Researcher: The target is a STAS domain-containing protein from Nitrospirota.

Target sequence: MEETPITSMIPEASILRPLGDLTIFEAAQFHADLLALHQQEGPLHIDLREVTCMDSSCVQLMVAATRSGRVTVQGYSSRIRDKFEQIGFAQFLPTQES

Starting binder: MSEKRKIYIILEAFSWLVYQALNKKGIDVELFQEPIEDFLKTGDPKELAEQLKEIAKKYLPKEEFERIMKIVKKAEKEVENQ

Predicted structure:
């Protein structure tokens, strides 16, 4: 049994937690972060707890990322849910378990 | 305002109008799959805008497409006046 495998191997890189807005100005960095996230094996997480708004381009990037079937989106506010509803993508936001 | 920033603002206004219009017609997100995958690879907002424009022109009535383009042109002028 390896000395520190489980605790030191918890993959923080499998969790993407953007800070602040995900506007078109953040889209290039968000794109890079999504690519890096998908380099990890196993279940992936996008935690939107610190995201106050998302532009349509970032919504699309996230929807594309969720098509891998490996991504759980969580922590989103009602403002984010309303945005997804406005552009017709609410079905890509799973019900939060709070 | 820089030209890059203006491009990003216009892309967002355009994307919002196109997605909303196509969603009302029940258009599947699959139409955006290839443009989005290209954007994930390149990070190029101009290329994404051109591909969304081609989809909108193909799947929206001409009147609706032209209405969207007029709104986008107005937004572009407002950005220039700031």
């Amino acid at each position: 049994m390896e000395e520190t495998p489980i605790t030191s191997m918890i993959p923080e890189a499998s969790i993407l937690r953007p800070l602040g807005d995900l506007t078109i100005f953040e889209a290039a960095q968000f794109h890079a972060d999504l690519l890096a996230l998908h380099q990890q094996e196993g279940p992936l997480h996008i935690d939107l707890r610190e995201v106050t708004c998302m532009d349509s381009s970032c919504v699309q990037l996230m929807v594309a990322a969720t098509r891998s079937g490996r991504v759980t989106v969580q922590g989103y506010s009602s403002r984010i849910r309303d945005k997804f509803e406005q552009i017709g993508f609410a079905q890509f936001l799973p019900t939060q378990e709070s | 305002m820089s030209e890059k920033r203006k491009i990003y603002i216009i892309l967002e206004a355009f994307s919002w109008l196109v997605y909303q219009a196509l969603n009302k017609k029940g258009i599947d997100v699959e139409l955006f799959q290839e443009p989005i995958e290209d954007f994930l690879k390149t990070g190029d907002p101009k290329e994404l805008a051109e591909q969304l424009k081609e989809i909108a022109k193909k799947y929206l009535p001409k009147e609706e497409f032209e209405r969207i383009m007029k709104i986008v042109k107005k937004a572009e002028k407002e950005v220039e006046n700031q």

Modeller: Every structure and every effect on binding here is a computer prediction, not a measurement.

Researcher: Binder Q20 grazes target Q86, while L48 has no steady contact. Does Q20K/L48Y improve recognition of the target?

Modeller: Yes, predicted recognition improves, and both replacements are kept. K20 meets target I87 and Y48 reaches I24. The binder also shifts, pairing its D28 with target R67 while its Q33 lets go of that arginine, so the gain may be widely shared.

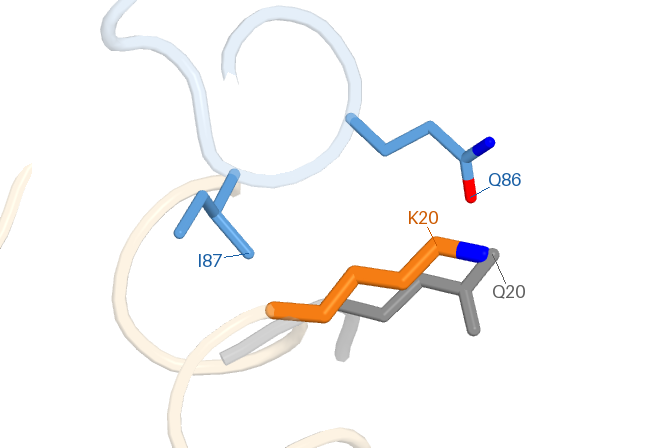
Q20K beside target Q86 and I87, with the old side chain gray, the new one orange and target residues blue. In every panel, a dashed line is a polar contact in that particular model; some don't hold up in repeat predictions, and the text doesn't count them.

Researcher: Binder K4 touches target F25, S15 skims S56, and E12 lies against D55 and hydrogen-bonds to S56. Is K4F/E12H/S15T favourable or unfavourable?

Modeller: Strongly unfavourable in the prediction, with no reliable placement of the binder. Losing the glutamate's hydrogen bonds is a plausible cause.

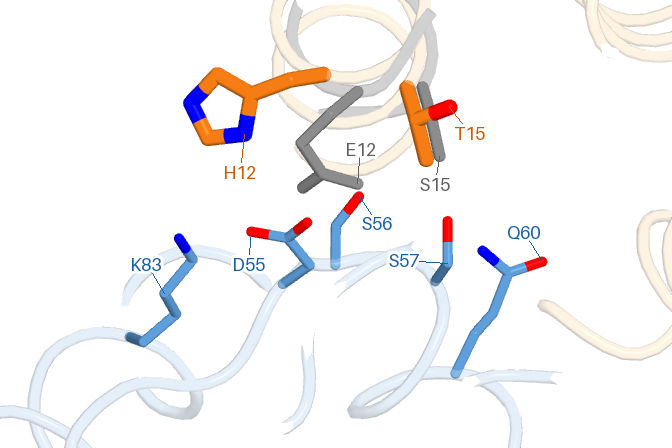
E12H and S15T overlaid on the earlier pose, near target D55, S56 and K83.

Researcher: Binder F39 rests on target I24, and L40 on A27, A28, H31 and L61. Is binding enhanced by F39Y/L40M?

Modeller: No, predicted binding is diminished, and the pose is too uncertain to read. Flexible methionine may fill that largely nonpolar patch less well than leucine.

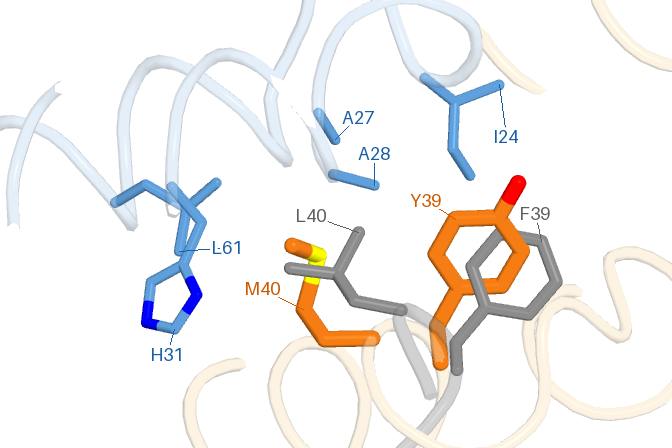
F39Y and L40M with target I24, A27, A28, H31 and L61.

Researcher: Binder S15 skims target S56, W16 lies against K83, Q86 and I87, and A49 has no regular partner. Is S15L/W16S/A49K a gain or a loss?

Modeller: Seemingly a large gain, and all three carry forward. L15 packs against target S56, S16 only brushes the surface, and K49 stays clear. Binder Y48 gains a hydrogen bond to target S57. Perhaps moving bulk from position 16 to 15 seats the first helix better.

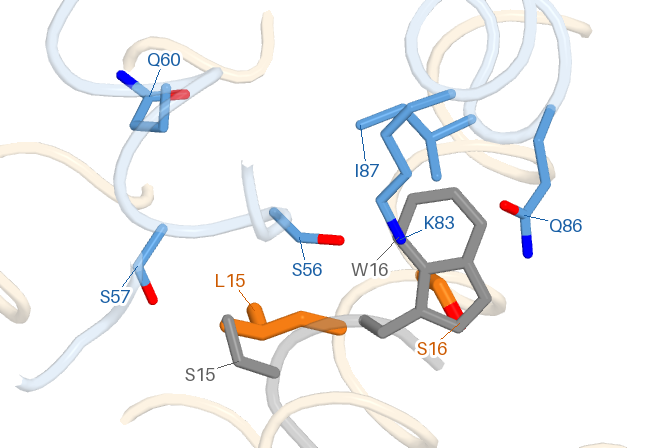
S15L and W16S near target S56, K83, Q86 and I87.

Researcher: Binder S16 brushes target S56, K83, Q86 and I87, while I36 contacts S57 and L61. True or false: S16Q/I36L strengthens binding.

Modeller: False; predicted binding is essentially unchanged, and neither is kept. Q16 hydrogen-bonds to target K83 and Q86, and L36 retains isoleucine's partners. However, binder L15 leaves target S56 and Y48 loses its bond to S57, which may cancel any benefit.

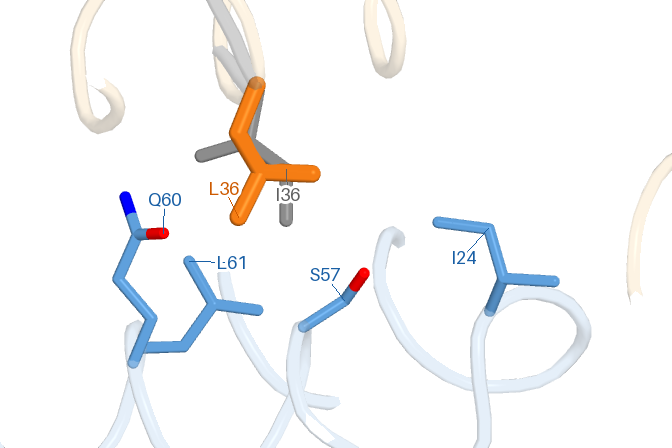
I36L beside target S57 and L61.

Researcher: Binder Y8 covers target I24 and F25, L15 touches S56, and D28 pairs with R67. True or false: relative to the best design so far, Y8F/L15Q/D28N would favour binding.

Modeller: False; it is expected to disfavour binding. F8 keeps both partners and Q15 adds a hydrogen bond to target S57, but neutral N28 loses the salt bridge. That loss, or the more polar side chain at 15, could be responsible.

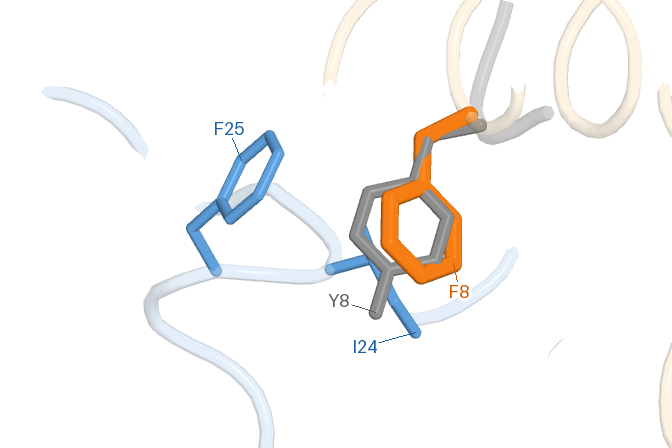
Y8F against target I24 and F25.

Researcher: On the binder's second helix, I36 meets target S57 and L61, and L40 meets A27, A28, H31 and L61. Does I36A/L40M improve recognition?

Modeller: No, predicted recognition worsens sharply. A36 only grazes target Q60, M40 misses A28, and binder Y48 loses its hydrogen bond. Alanine is probably too short to cover target L61.

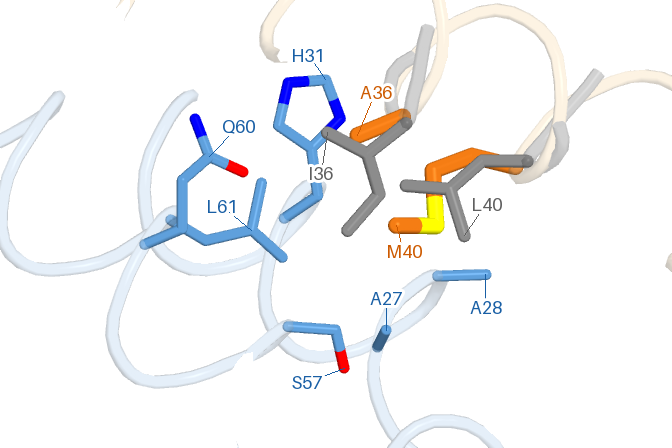
I36A and L40M near target A28, S57, Q60 and L61.

Researcher: Binder Y8 sits on target I24 and F25, while I36 and L40 share L61. How would you class Y8R/I36K/L40P, favourable or unfavourable?

Modeller: Unfavourable, as modelled. The binder shifts and R8 forms a salt bridge with target D55, but K36 loses steady contact and P40 scarcely reaches H31 and L61. One new charge pair apparently cannot replace that nonpolar packing, and proline may also distort the helix.

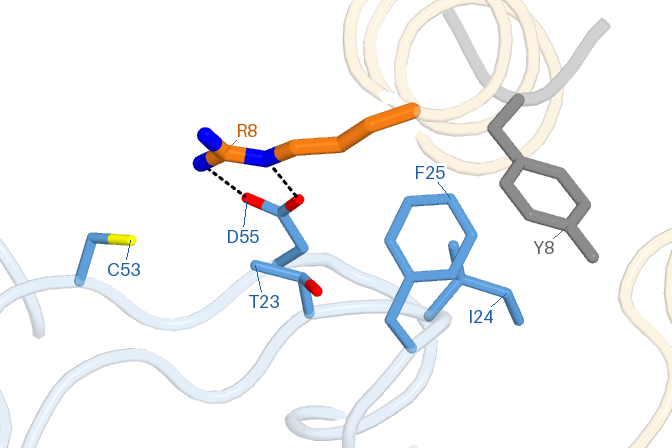
Y8R near target T23, I24, F25 and D55.

Researcher: Binder N23 hydrogen-bonds to the backbone of target I87 and G88, I36 touches S57 and L61, and Y48 bonds to S57. Does N23R/I36L/Y48E enhance binding?

Modeller: No, it is predicted to be greatly diminished. R23 trades the bond to target I87 for one to Q91, L36 adds Q60, and E48 disengages. I36L appeared in a neutral mutant, so suspicion falls more on positions 23 and 48.

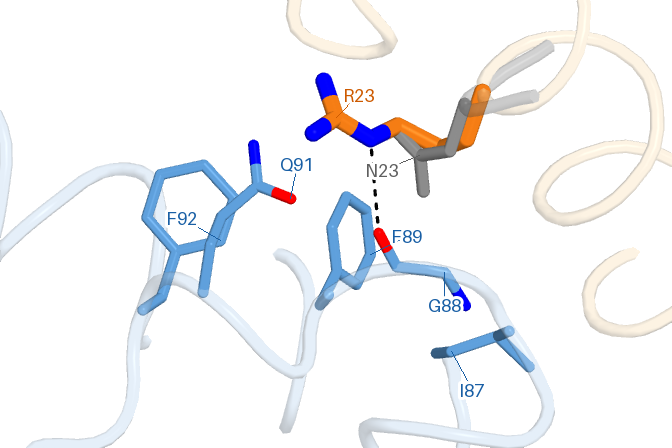
N23R near target I87, G88, F89 and Q91.

Researcher: Take binder N23 and Y48 again, bonded to the target's I87–G88 backbone and S57 respectively. Is N23W/Y48H a gain or a loss?

Modeller: Seemingly a loss. W23 holds target G88 but gives up I87 and F89, and H48 makes no steady contact. Histidine may lack tyrosine's reach, and tryptophan may fit the backbone less neatly.

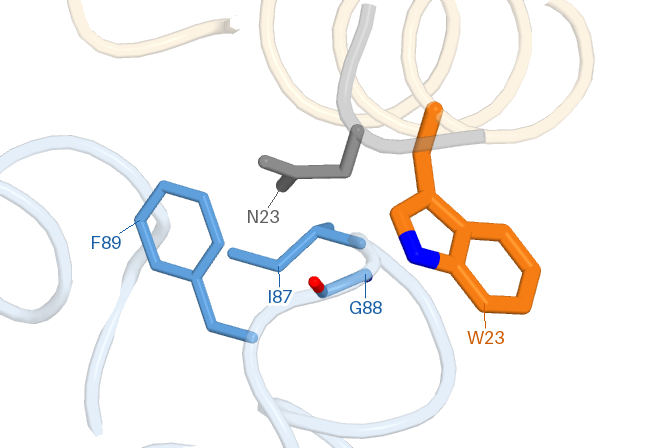
N23W beside target I87, G88 and F89.

Researcher: Binder L15 rests on target S56, S16 skims the K83 region, and I36 contacts S57 and L61. True or false: L15K/S16K/I36S strengthens binding.

Modeller: False; predicted binding is much weaker, with no dependable pose. Two lysines near target K83 could be repelled, and serine would offer L61 little nonpolar surface.

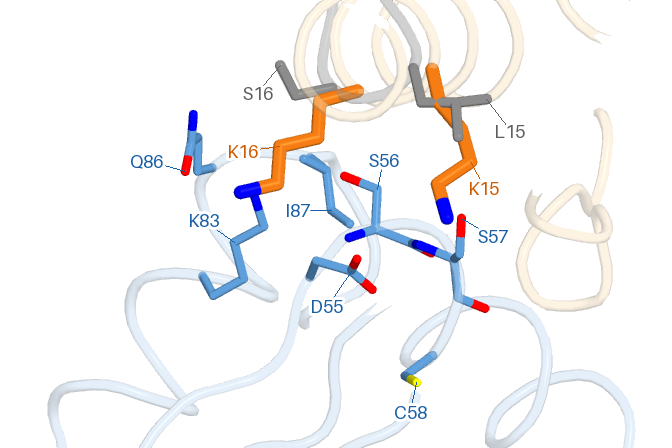
L15K and S16K overlaid on the earlier pose, near target S56, K83 and I87.

Researcher: Binder E12 bonds to target S56 and now pairs with K83, although it lies near the like-charged D55. N23 holds the I87–G88 backbone. True or false: E12K/N23Q would favour binding over the best design so far.

Modeller: False; it is predicted to disfavour binding heavily. K12 keeps only its contact with target D55, and Q23 hardly reaches its partners. The bonds to target S56 and K83 probably outweigh any repulsion from D55.

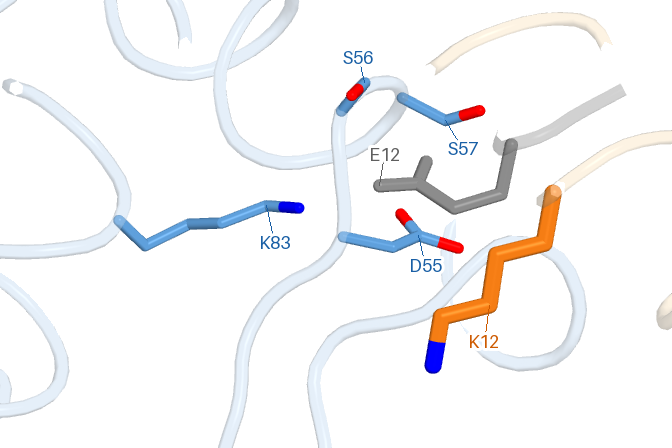
E12K among target D55, S56, S57 and K83.

Researcher: Besides E12 with those polar links, the binder has E37, which grazes target H31. Does E12F/E37Q improve recognition?

Modeller: No, computed recognition is far poorer, and no convincing pose emerges. Phenylalanine can form neither the hydrogen bonds nor the salt bridge, which again points to position 12.

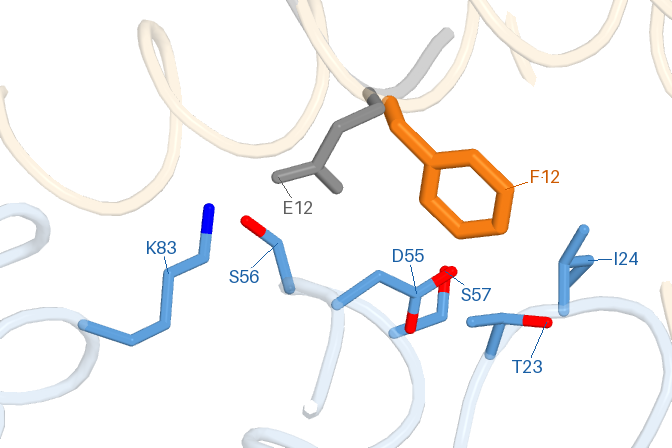
E12F overlaid on the earlier pose, near target D55, S56 and K83.

Researcher: Binder L11 has no steady target contact, and F39 rests on target I24. Is L11I/F39Y favourable or unfavourable?

Modeller: Favourable in the prediction, and both are carried forward. I11 stays off the target and Y39 still rests on I24, so the contacts do not explain the gain. It does suggest that L40M was the liability when paired with F39Y earlier.

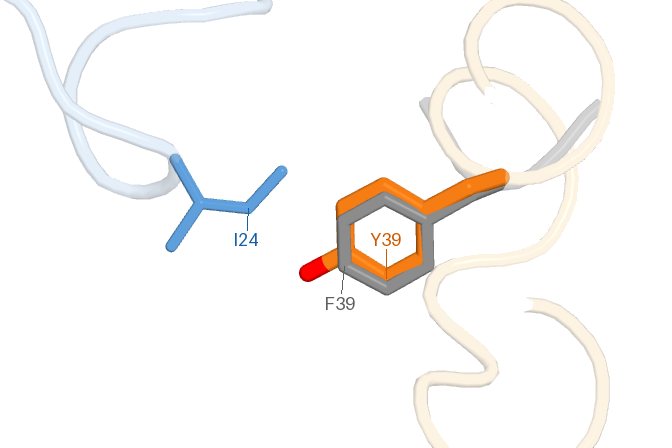
F39Y against target I24.

Researcher: Binder N23 bonds to the backbone of target I87, F32 leans on Q60, and Q33 bonds to Q60 and touches A64. Is binding enhanced by N23Q/F32A/Q33W?

Modeller: No, expected binding falls steeply. Q23 touches only target G88. A32 bonds to Q60 through its backbone, W33 merely lies against it, and binder Y48 releases target S57. Disturbing both side chains around Q60 may be costly.

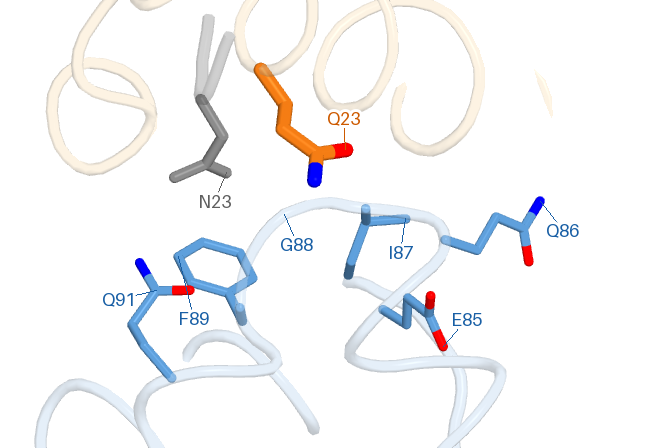
N23Q near target I87, G88 and F89.

Researcher: Binder F32 leans on target Q60, and I36 on L61. Would F32A/I36L be a gain or a loss?

Modeller: A predicted loss. A32 makes a backbone hydrogen bond to target Q60 and L36 spreads across S57, Q60 and L61, but binder Y48 again releases target S57. With leucine apparently tolerated before, the missing aromatic ring is the likelier cause.

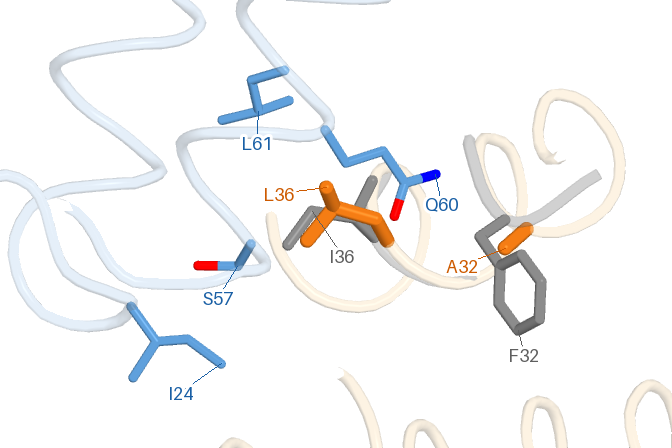
F32A and I36L near target S57, Q60 and L61.

Researcher: Binder S16 lightly touches target S56, K83, Q86 and I87. Y19 spans S56, I87 and F89 and hydrogen-bonds to Q60. True or false: S16A/Y19R strengthens binding.

Modeller: False; modelled binding is far weaker. A16 remains peripheral, and R19 retains only target F89. A positive charge beside nonpolar I87 and F89 may be a poor match.

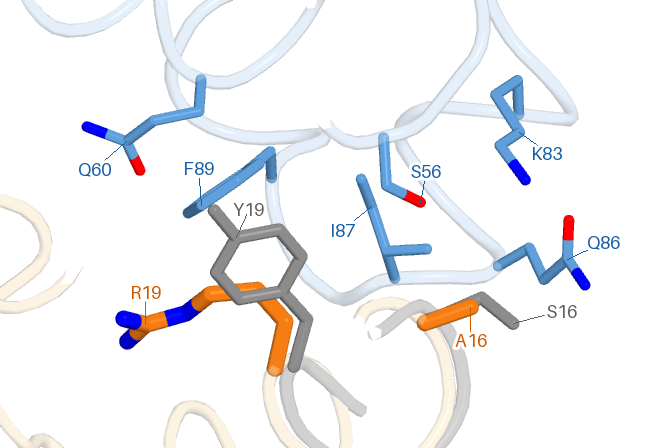
S16A and Y19R near target S56, Q60, I87 and F89.

Researcher: Binder Y19 and N23 both touch target I87 and F89, while K24 has no steady partner. True or false: Y19L/N23Q/K24E would favour binding relative to the best design so far.

Modeller: False; binding is predicted to be about the same, so the mutant is set aside. L19 keeps only target F89, Q23 contacts G88 and F89 without the backbone bond, and E24 stays clear. New contacts from binder R5, L15 and K20 may compensate. Neither Y19 nor N23 looks indispensable, so the earlier losses with N23Q may owe more to its companions.

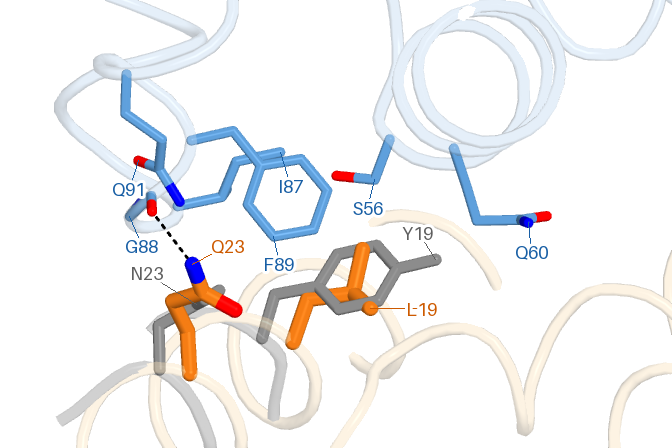
Y19L and N23Q near target Q60, I87, G88 and F89.

Researcher: Binder S16 sits just off target Q86 and I87, and F32 rests on Q60. Does S16L/F32T improve recognition?

Modeller: No, predicted recognition is much worse. L16 packs against target Q86 and I87, but T32 disengages, and binder Y19 loses target S56, Q60 and I87. Leucine may crowd the tyrosine, or removing the ring at 32 may loosen this region.

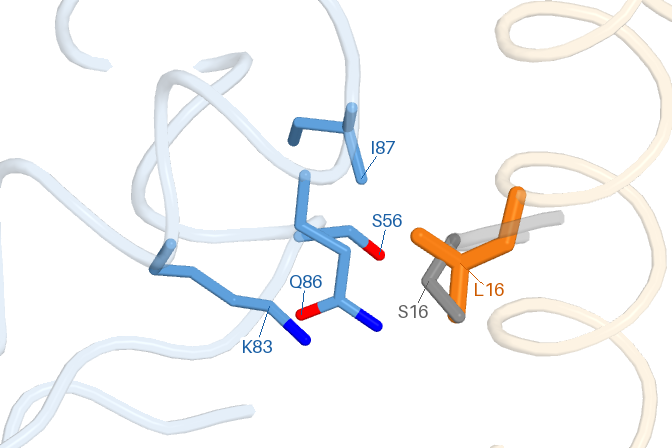
S16L near target S56, K83, Q86 and I87.

Researcher: Which design comes out best overall?

Modeller: The one carrying L11I/S15L/W16S/Q20K/F39Y/L48Y/A49K. It is predicted to bind far better than the start, with a confidently modelled interface.

Final binder: MSEKRKIYIIIEAFLSLVYKALNKKGIDVELFQEPIEDYLKTGDPKEYKEQLKEIAKKYLPKEEFERIMKIVKKAEKEVENQ

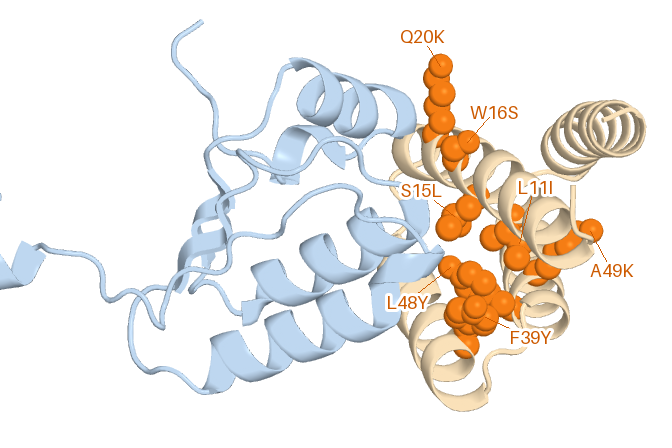
The final complex, with the target pale blue, the binder pale orange and side chains that differ from the start as orange spheres.

Researcher: What does this target want from a binder?

Modeller: On the binder's first helix, the predictions favour glutamate at 12, bonded to target S56 and K83, and an aromatic ring at 8 over I24 and F25. They favour leucine at 15 beside serine at 16, a pairing that arrived together with K49. Binder Y19 and N23 cover target I87 to F89, although leucine and glutamine pass in one combination.

On the second helix, they favour binder F32 and Q33 around target Q60, isoleucine or perhaps leucine at 36 over L61, an aromatic at 39 on I24, and leucine at 40 against A27, A28 and H31. An acidic side chain pairs with target R67, finally binder E30. From the third helix, tyrosine at 48 reaches target S57.

The predictions argue against replacing binder E12, L40 or Y48, shrinking 32 or 36, and placing positive charges at 15, 16, 19 or 36. Every mutant combines replacements, so these preferences are inferred from patterns, and an extra hydrogen bond or salt bridge does not guarantee better predicted binding.